Designing a minibinder against a Flavobacterium TonB C-terminal domain-containing protein

Target sequence: MKKLFFILFLFSISISFGQSTKAEVIVCGCKGDPKYRDENTIYSFGIVDVKPEILGWVKKEQFIKDNFRTPIVNGEKIFGKIYVTFVIEKDGTISNINILRDVGHGTGDEAKRVLENMPRWNPAKIGDKIVRCNYAMPITIP

Starting binder: SILEEVKELALAIKSLKDEEDKEDFKEDFEDILRSLARKFKENGGDVDEEDFEYFKRIFKRILSS

Here is the predicted structure of the unmutated complex.
């Protein structure tokens, strides 16, 4: 009976691991091949016809100012800029957040938290087609 | 490769419409590149000072074109 439970346990683990593979990173951008420019393609911000932007009247700078928890270390406020890239998905959510440079003290993780809590963005378009779009921006620590 | 990542980042920054954001990236680009190189080394890659100087030249060239 232990062999049967062991087999079922491995089966469950295999299913879970298969769903979290790294293959979606990505550059599945099969280089230059138009037939692979489809659901997985991430377009550069510079080449899309309609630029993505945060929804409504919300300014991204004001959202950061209102939501960023600035660390205080040894009685001193942390200052500086955090540089990030991320993907704006077709449904306006943010994914693939990459912290290019932070200023330590958990500021990278805080920037990620703030970005994950943003209102949805208007997605990018090429022609009439909604597409995934790469974006880069600085975050000034308020 | 790290060179392609550096090129893609430079092109993304060049395409920004907000000139203040673009200037912020330009002011800190060396720190950004050093952070990328450090992460690459932590994942088993190799970046020496000659590679780093080349990345700086490529980055500046793309942003000024």
């Amino acid at each position: 009976m232990k062999k049967l439970f062991f087999i079922l346990f491995l089966f469950s683990i295999s299913i879970s691991f298969g769903q979290s593979t790294k293959a979606e990173v990505i550059v599945c951008g099969c280089k230059g091949d138009p037939k692979y420019r489809d659901e997985n393609t991430i377009y550069s911000f510079g080449i899309v016809d309609v630029k993505p932007e945060i929804l409504g009247w919300v300014k991204k700078e004001q959202f950061i100012k209102d939501n960023f928890r600035t660390p205080i270390v040894n009685g001193e406020k942390i200052f500086g800029k955090i540089y990030v890239t991320f993907v704006i998905e077709k449904d306006g959510t943010i994914s693939n957040i990459n912290i290019l440079r932070d200023v330590g003290h958990g500021t990278g993780d805080e920037a990620k938290r703030v970005l994950e809590n943003m209102p949805r963005w208007n997605p990018a378009k090429i022609g009439d087609k909604i597409v995934r779009c790469n974006y880069a921006m600085p975050i000034t620590i308020p | 490769s790290i060179l392609e990542e550096v090129k893609e980042l430079a092109l993304a920054i060049k395409s920004l419409k907000d000139e203040e954001d673009k200037e912020d990236f330009k002011e800190d680009f060396e720190d950004i590149l050093r952070s990328l190189a450090r992460k690459f080394k932590e994942n088993g890659g190799d970046v020496d000072e000659e590679d780093f100087e080349y990345f700086k030249r490529i980055f500046k060239r793309i942003l000024s074109s």

All structures and binding effects here, however believable, are computed rather than measured.

Does Asp28Glu reduce the binder's predicted affinity for the target? Yes, sharply. In the parent, Asp28 on the second helix hydrogen-bonds to the target's Tyr83 and forms a salt bridge with its Arg101. With glutamate, no reliable complex emerges. The charge is unchanged, so the extra length probably misplaces the carboxylate.

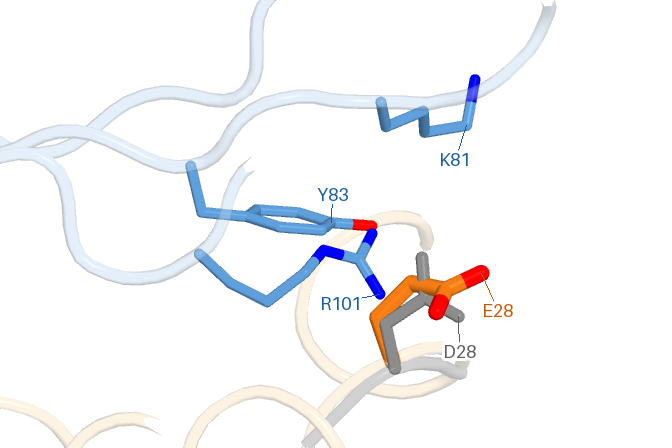
Asp28Glu beside target Lys81, Tyr83 and Arg101, with the old side chain gray, the new one orange and target residues blue. Only one of the repeated predictions is pictured each time, with dashes for its possible hydrogen bonds; a bond that most other predictions lack is treated as absent in the text.

Lys17Glu/Leu36Met: keep or toss, binding-wise? Keep; predicted binding improves, and this becomes the parent. In the binder's loop, Lys17 only grazed the target's Phe45 and Lys51, whereas Glu17 rests against Lys51. On the second helix, Met36 settles onto target Leu100, which Leu36 hardly reached. The pose also shifts. Relieved charge repulsion and better hydrophobic contact are both plausible, but their shares cannot be separated.

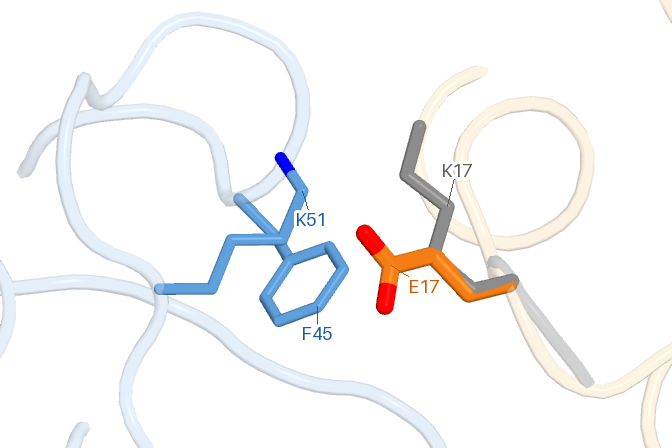
Lys17Glu near target Phe45 and Lys51.

What is the call on Leu9Gly/Ser15Arg: keep, cut or indifferent? Cut; modelled binding is far worse. Both sit on the first helix. Glycine gives up Leu9's contact with target Leu100 and may loosen the helix. Arg15 reaches further than serine, meeting target Ser44 and Gly46 and hydrogen-bonding to the Val27 backbone. The binder shifts, gaining a salt bridge from Glu17 to target Lys51 but losing the one from Asp21 to target Lys60.

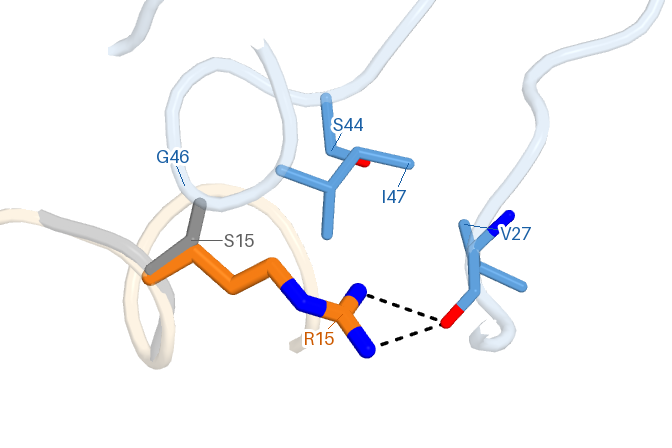
Ser15Arg among target Val27, Ser44, Gly46 and Ile47.

Might the Phe25Asp variant be expected to bind more poorly? Yes, much more poorly. Phe25, on the second helix, lies against the target's Tyr83, Ala136, Met137 and Pro138. With aspartate, the binder finds no convincing placement. A small charged group is probably a poor substitute for a broad ring on this hydrophobic patch.

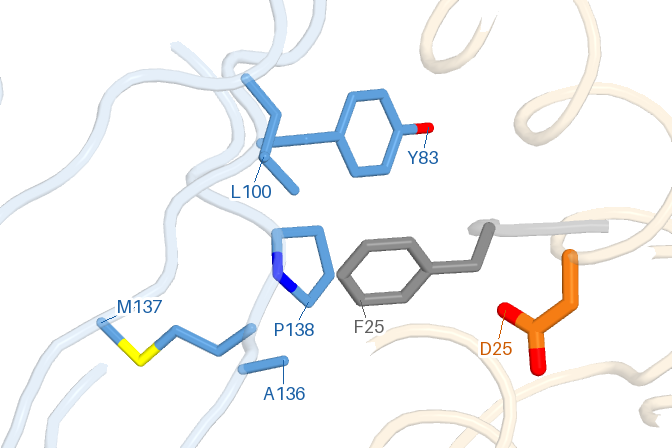
Phe25Asp beside target Tyr83, Ala136, Met137 and Pro138.

What verdict does Asp18Ser/Phe25Ile earn? Strongly unfavourable; computed binding falls. Serine takes the loop's Asp18 charge away from the like-charged target Glu61, but makes no lasting contact. Ile25 keeps target Tyr83 and Pro138 while losing Ala136 and Met137, and the binder's Asp21 loses its salt bridge. Hydrophobicity alone may not suffice at position 25, though the loop mutation could share the blame.

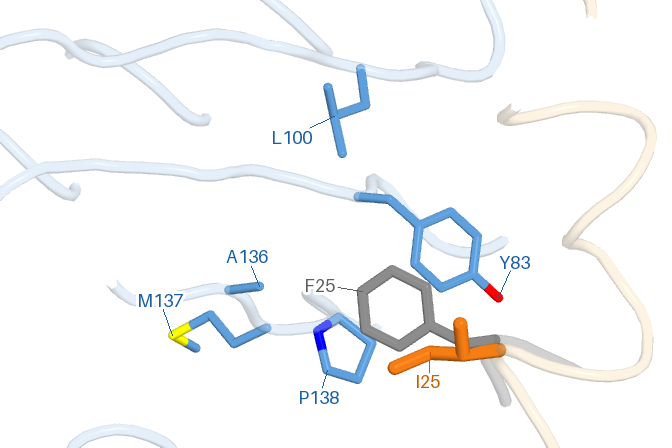
Phe25Ile beside target Tyr83, Ala136, Met137 and Pro138.

Does Asp24Glu/Asp28Asn lower predicted affinity? Yes, greatly. Glu24, on the second helix, preserves aspartate's salt bridge to target Lys81 and its packing, although the hydrogen bond with target Tyr83 no longer involves backbone. Asn28 still hydrogen-bonds to Tyr83 but, being neutral, cannot form the salt bridge with target Arg101. That loss is a likely cause, though neither mutation is tested alone.

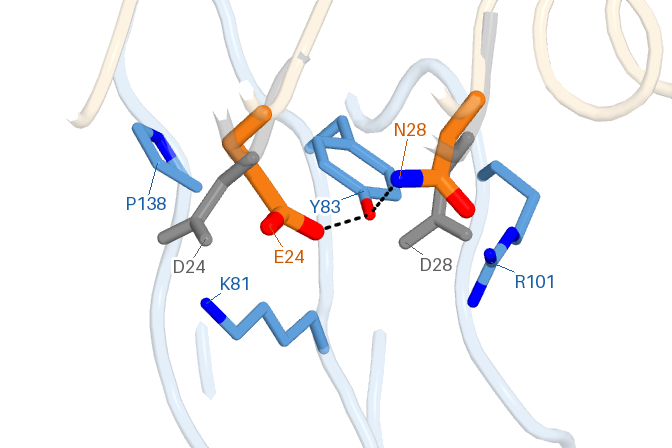
Asp24Glu/Asp28Asn with target Lys81, Tyr83, Arg101 and Pro138.

Keep or toss Glu8Gln? Either; predicted binding hardly moves, and the parent stays. Glu8, on the first helix, has no stable partner, and glutamine merely brushes target Val25 and Val27. Charge seems to matter little at this edge of the interface.

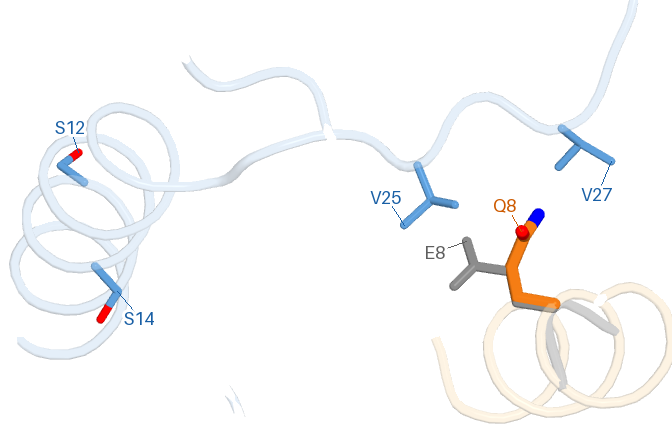
Glu8Gln near target Val25 and Val27.

Is Glu17Asp/Ile32Trp one to keep, cut or shrug at? Cut; the prediction is far worse, with no dependable binding arrangement. In the parent, Glu17 leans on target Lys51, while Ile32 on the second helix sits against target Tyr83 and Leu100. Tryptophan may be too bulky there, and the shorter aspartate may also cost contact.

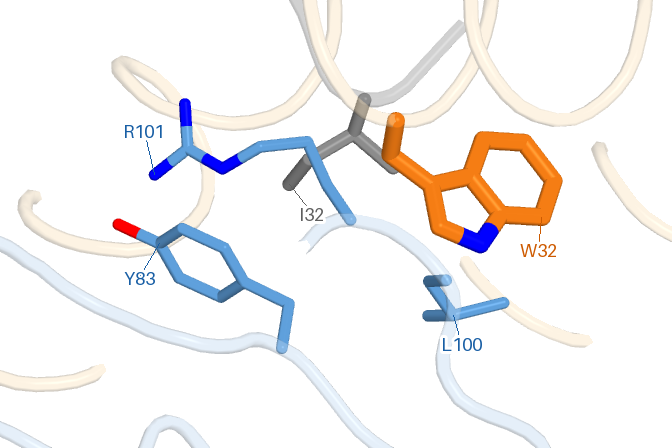
Ile32Trp beside target Tyr83, Leu100 and Arg101.

Should Glu4Ser/Asp28Tyr be expected to bind more weakly? Yes, far more weakly, and the modelled complex is again uncertain. Glu4, early in the first helix, has no regular contact to lose. Suspicion therefore falls on position 28, where a large neutral ring replaces the compact acid that engages target Tyr83 and Arg101.

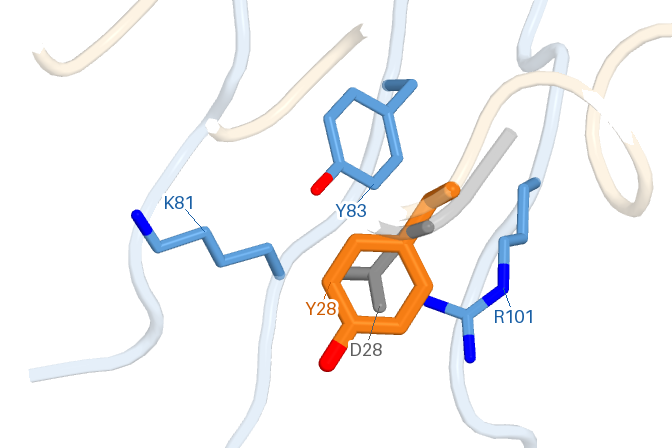
Asp28Tyr beside target Lys81, Tyr83 and Arg101.

What is the verdict on Glu17Gln? Neutral; computed binding is about level, so the parent is retained. Glutamine lies against target Lys51 just as glutamate does. A negative charge thus appears unnecessary at this loop position.

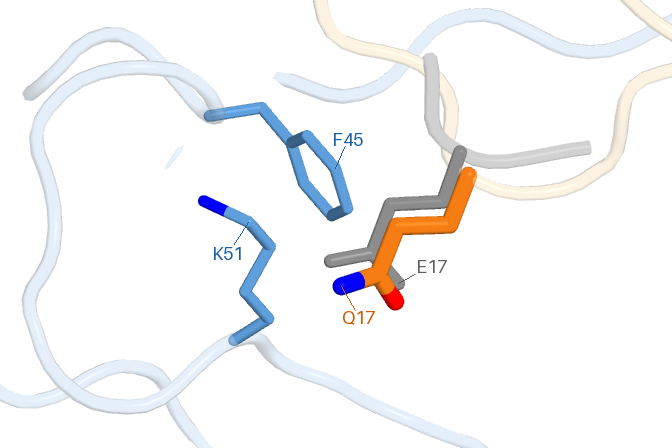
Glu17Gln near target Phe45 and Lys51.

Does Ala12Trp reduce predicted affinity? Yes, severely. Ala12, on the first helix, scarcely reaches target Ala136, whereas tryptophan presses against Thr85, Asn134 and Ala136. But the pose shifts, parting the binder's Leu16 from target Tyr135 and its Asp21 from target Lys60. The ring seems to win its contacts by displacing the rest of the binder.

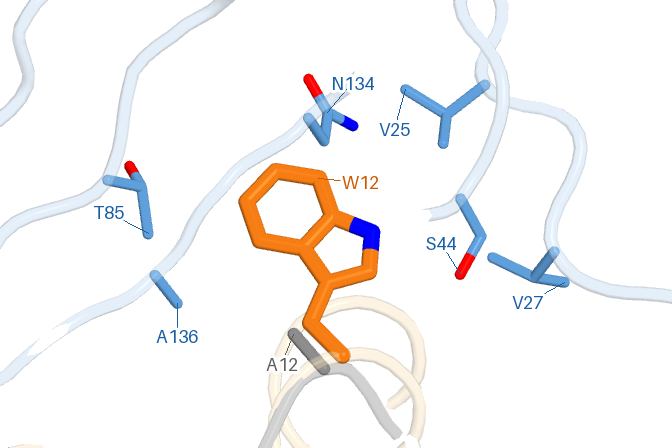
Ala12Trp near target Thr85, Asn134 and Ala136.

Glu4Thr/Leu9Tyr: keep or toss? Toss; modelled binding drops steeply. Position 4 stays out of steady contact, and Tyr9 meets target Leu100 as leucine did. However, the binder moves and its Asp21 loses the salt bridge to target Lys60. The larger ring may force that movement, though threonine could also weaken the helix.

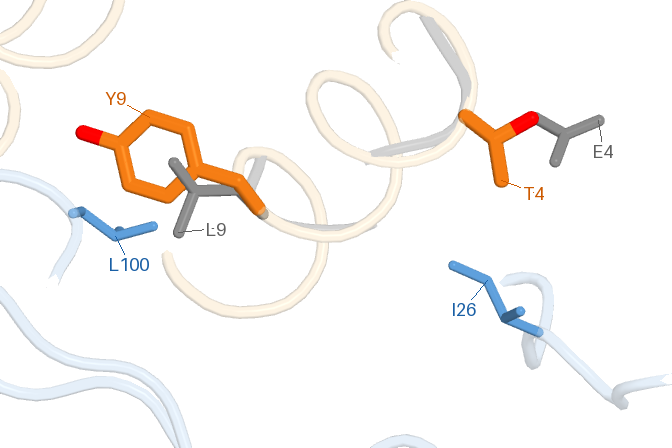
Glu4Thr/Leu9Tyr, with target Ile26 and Leu100.

What is the call on Asp31Ser? Indifferent; predicted binding is essentially flat, and the mutation is not carried forward. On the second helix, a salt bridge to target Arg101 becomes a hydrogen bond, while the binder's Glu8 picks up contact with target Val25. Perhaps Asp28 already supplies the charge that Arg101 needs.

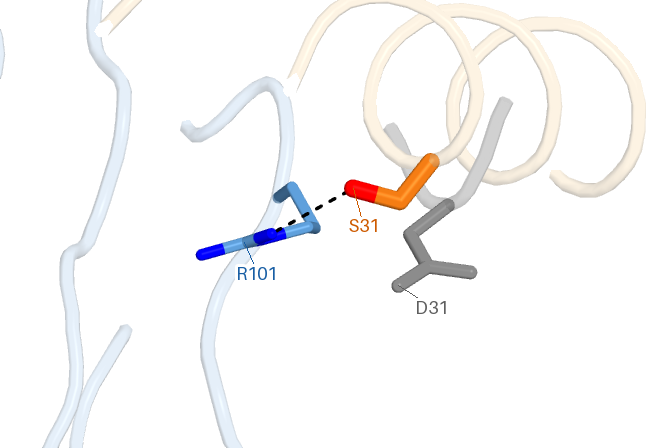
Asp31Ser beside target Arg101.

Might Ala12Leu be expected to bind more poorly? No; it is predicted to bind better and becomes the parent. Where alanine only skimmed target Ala136, leucine nestles against the strand at Asn134, Tyr135 and Ala136. The binder's Ser15 also hydrogen-bonds to the backbone of target Gly46, and its Glu17 gains contact with target Phe45. Leucine seems to fill the gap without tryptophan's crowding.

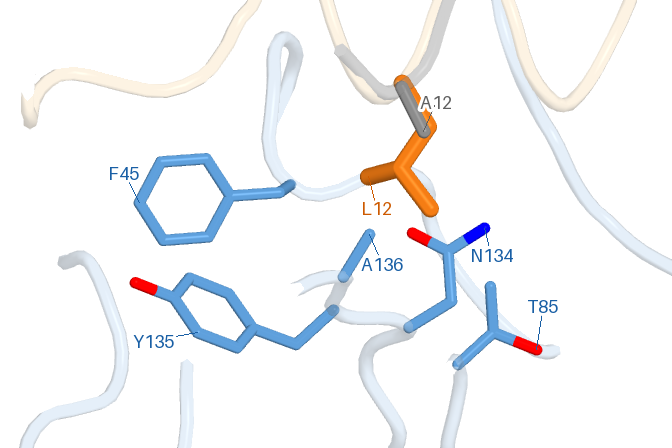
Ala12Leu near target Phe45, Asn134, Tyr135 and Ala136.

What verdict goes to Ser35Asn? Neutral; computed binding is much the same, and serine stays. Asparagine preserves the hydrogen bond from the second helix to the backbone of target Leu100. Contact with target Arg101 fades, as does the packing of the binder's Met36 on Leu100, apparently at little cost.

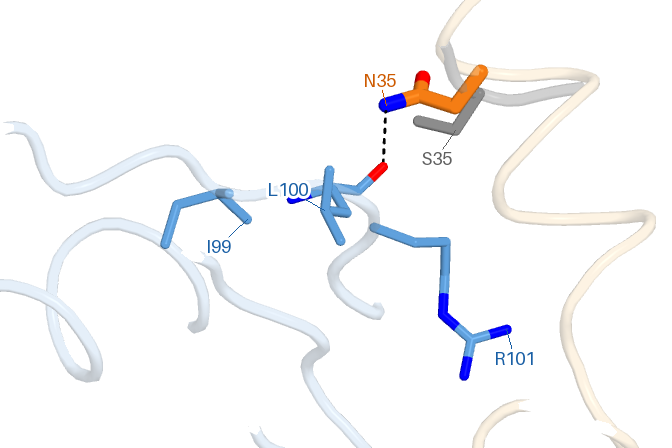
Ser35Asn beside target Ile99, Leu100 and Arg101.

Does Leu12Gln reduce predicted affinity? Yes, it does. Glutamine hydrogen-bonds to target Asn134 and still touches Ala136, but loses Tyr135. The binder's Leu16 also leaves Tyr135, and its Ser15 loses the bond to target Gly46. A new polar bond apparently cannot replace leucine's hydrophobic fit.

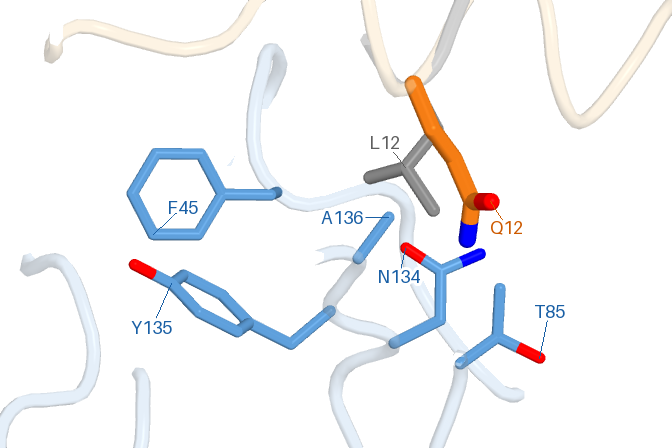
Leu12Gln near target Asn134, Tyr135 and Ala136.

Keep or toss Leu9Trp/Asp18Tyr? Toss; predicted binding is much worse. Trp9 still contacts target Leu100, but the binder's Met36 no longer does, perhaps crowded out. Asp18, although near target Glu61, forms a salt bridge with target Lys60 in this parent; tyrosine gives that up and only grazes Lys60 and Tyr135. Either mutation could be responsible.

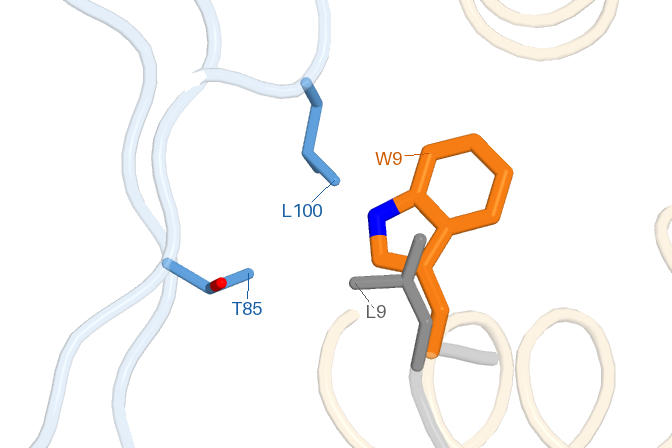
Leu9Trp near target Thr85 and Leu100.

The best design overall carries Ala12Leu/Lys17Glu/Leu36Met. It is predicted to bind far better than the starting binder, with a confidently modelled interface.

Final binder: SILEEVKELALLIKSLEDEEDKEDFKEDFEDILRSMARKFKENGGDVDEEDFEYFKRIFKRILSS

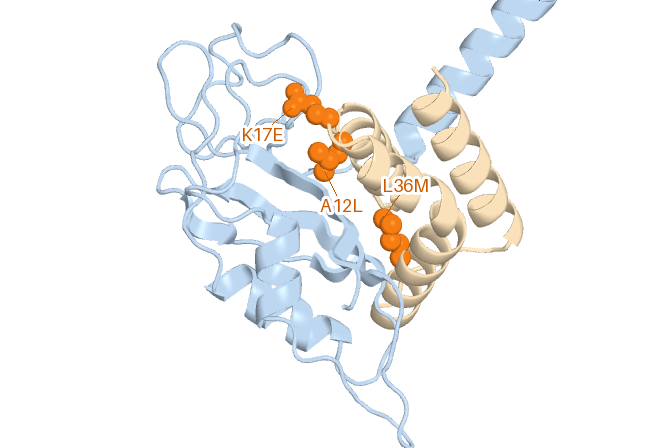
The final complex, with the target pale blue, the binder pale orange and side chains that differ from the start as orange spheres.

What does this target want from a binder? The predictions favor closely fitted hydrophobic side chains along its strands: Phe25 over target Tyr83 and Ala136 to Pro138, Leu12 against Asn134 to Ala136, and Leu16 on Tyr135, with the binder's Leu9, Ile32 and Met36 gathered around target Leu100.

Around that core, they favor acids facing the target's basic residues. Asp28 has the clearest support, since even glutamate fails to replace it beside target Tyr83 and Arg101. The best design also pairs Asp24 with target Lys81, and Asp18 and Asp21 with target Lys60, while its Ser15, Ser35 and Lys39 hydrogen-bond to target backbone. There is latitude for glutamine at binder positions 8 and 17, serine at 31 and asparagine at 35.

The predictions argue against aspartate at binder position 25, a longer side chain at 28, and either tryptophan or glutamine at 12. Large rings at 9 and 32 and loss of the acid at 18 also look risky, although these appear only alongside other mutations. New contacts seem to pay off only when the rest of the interface stays seated.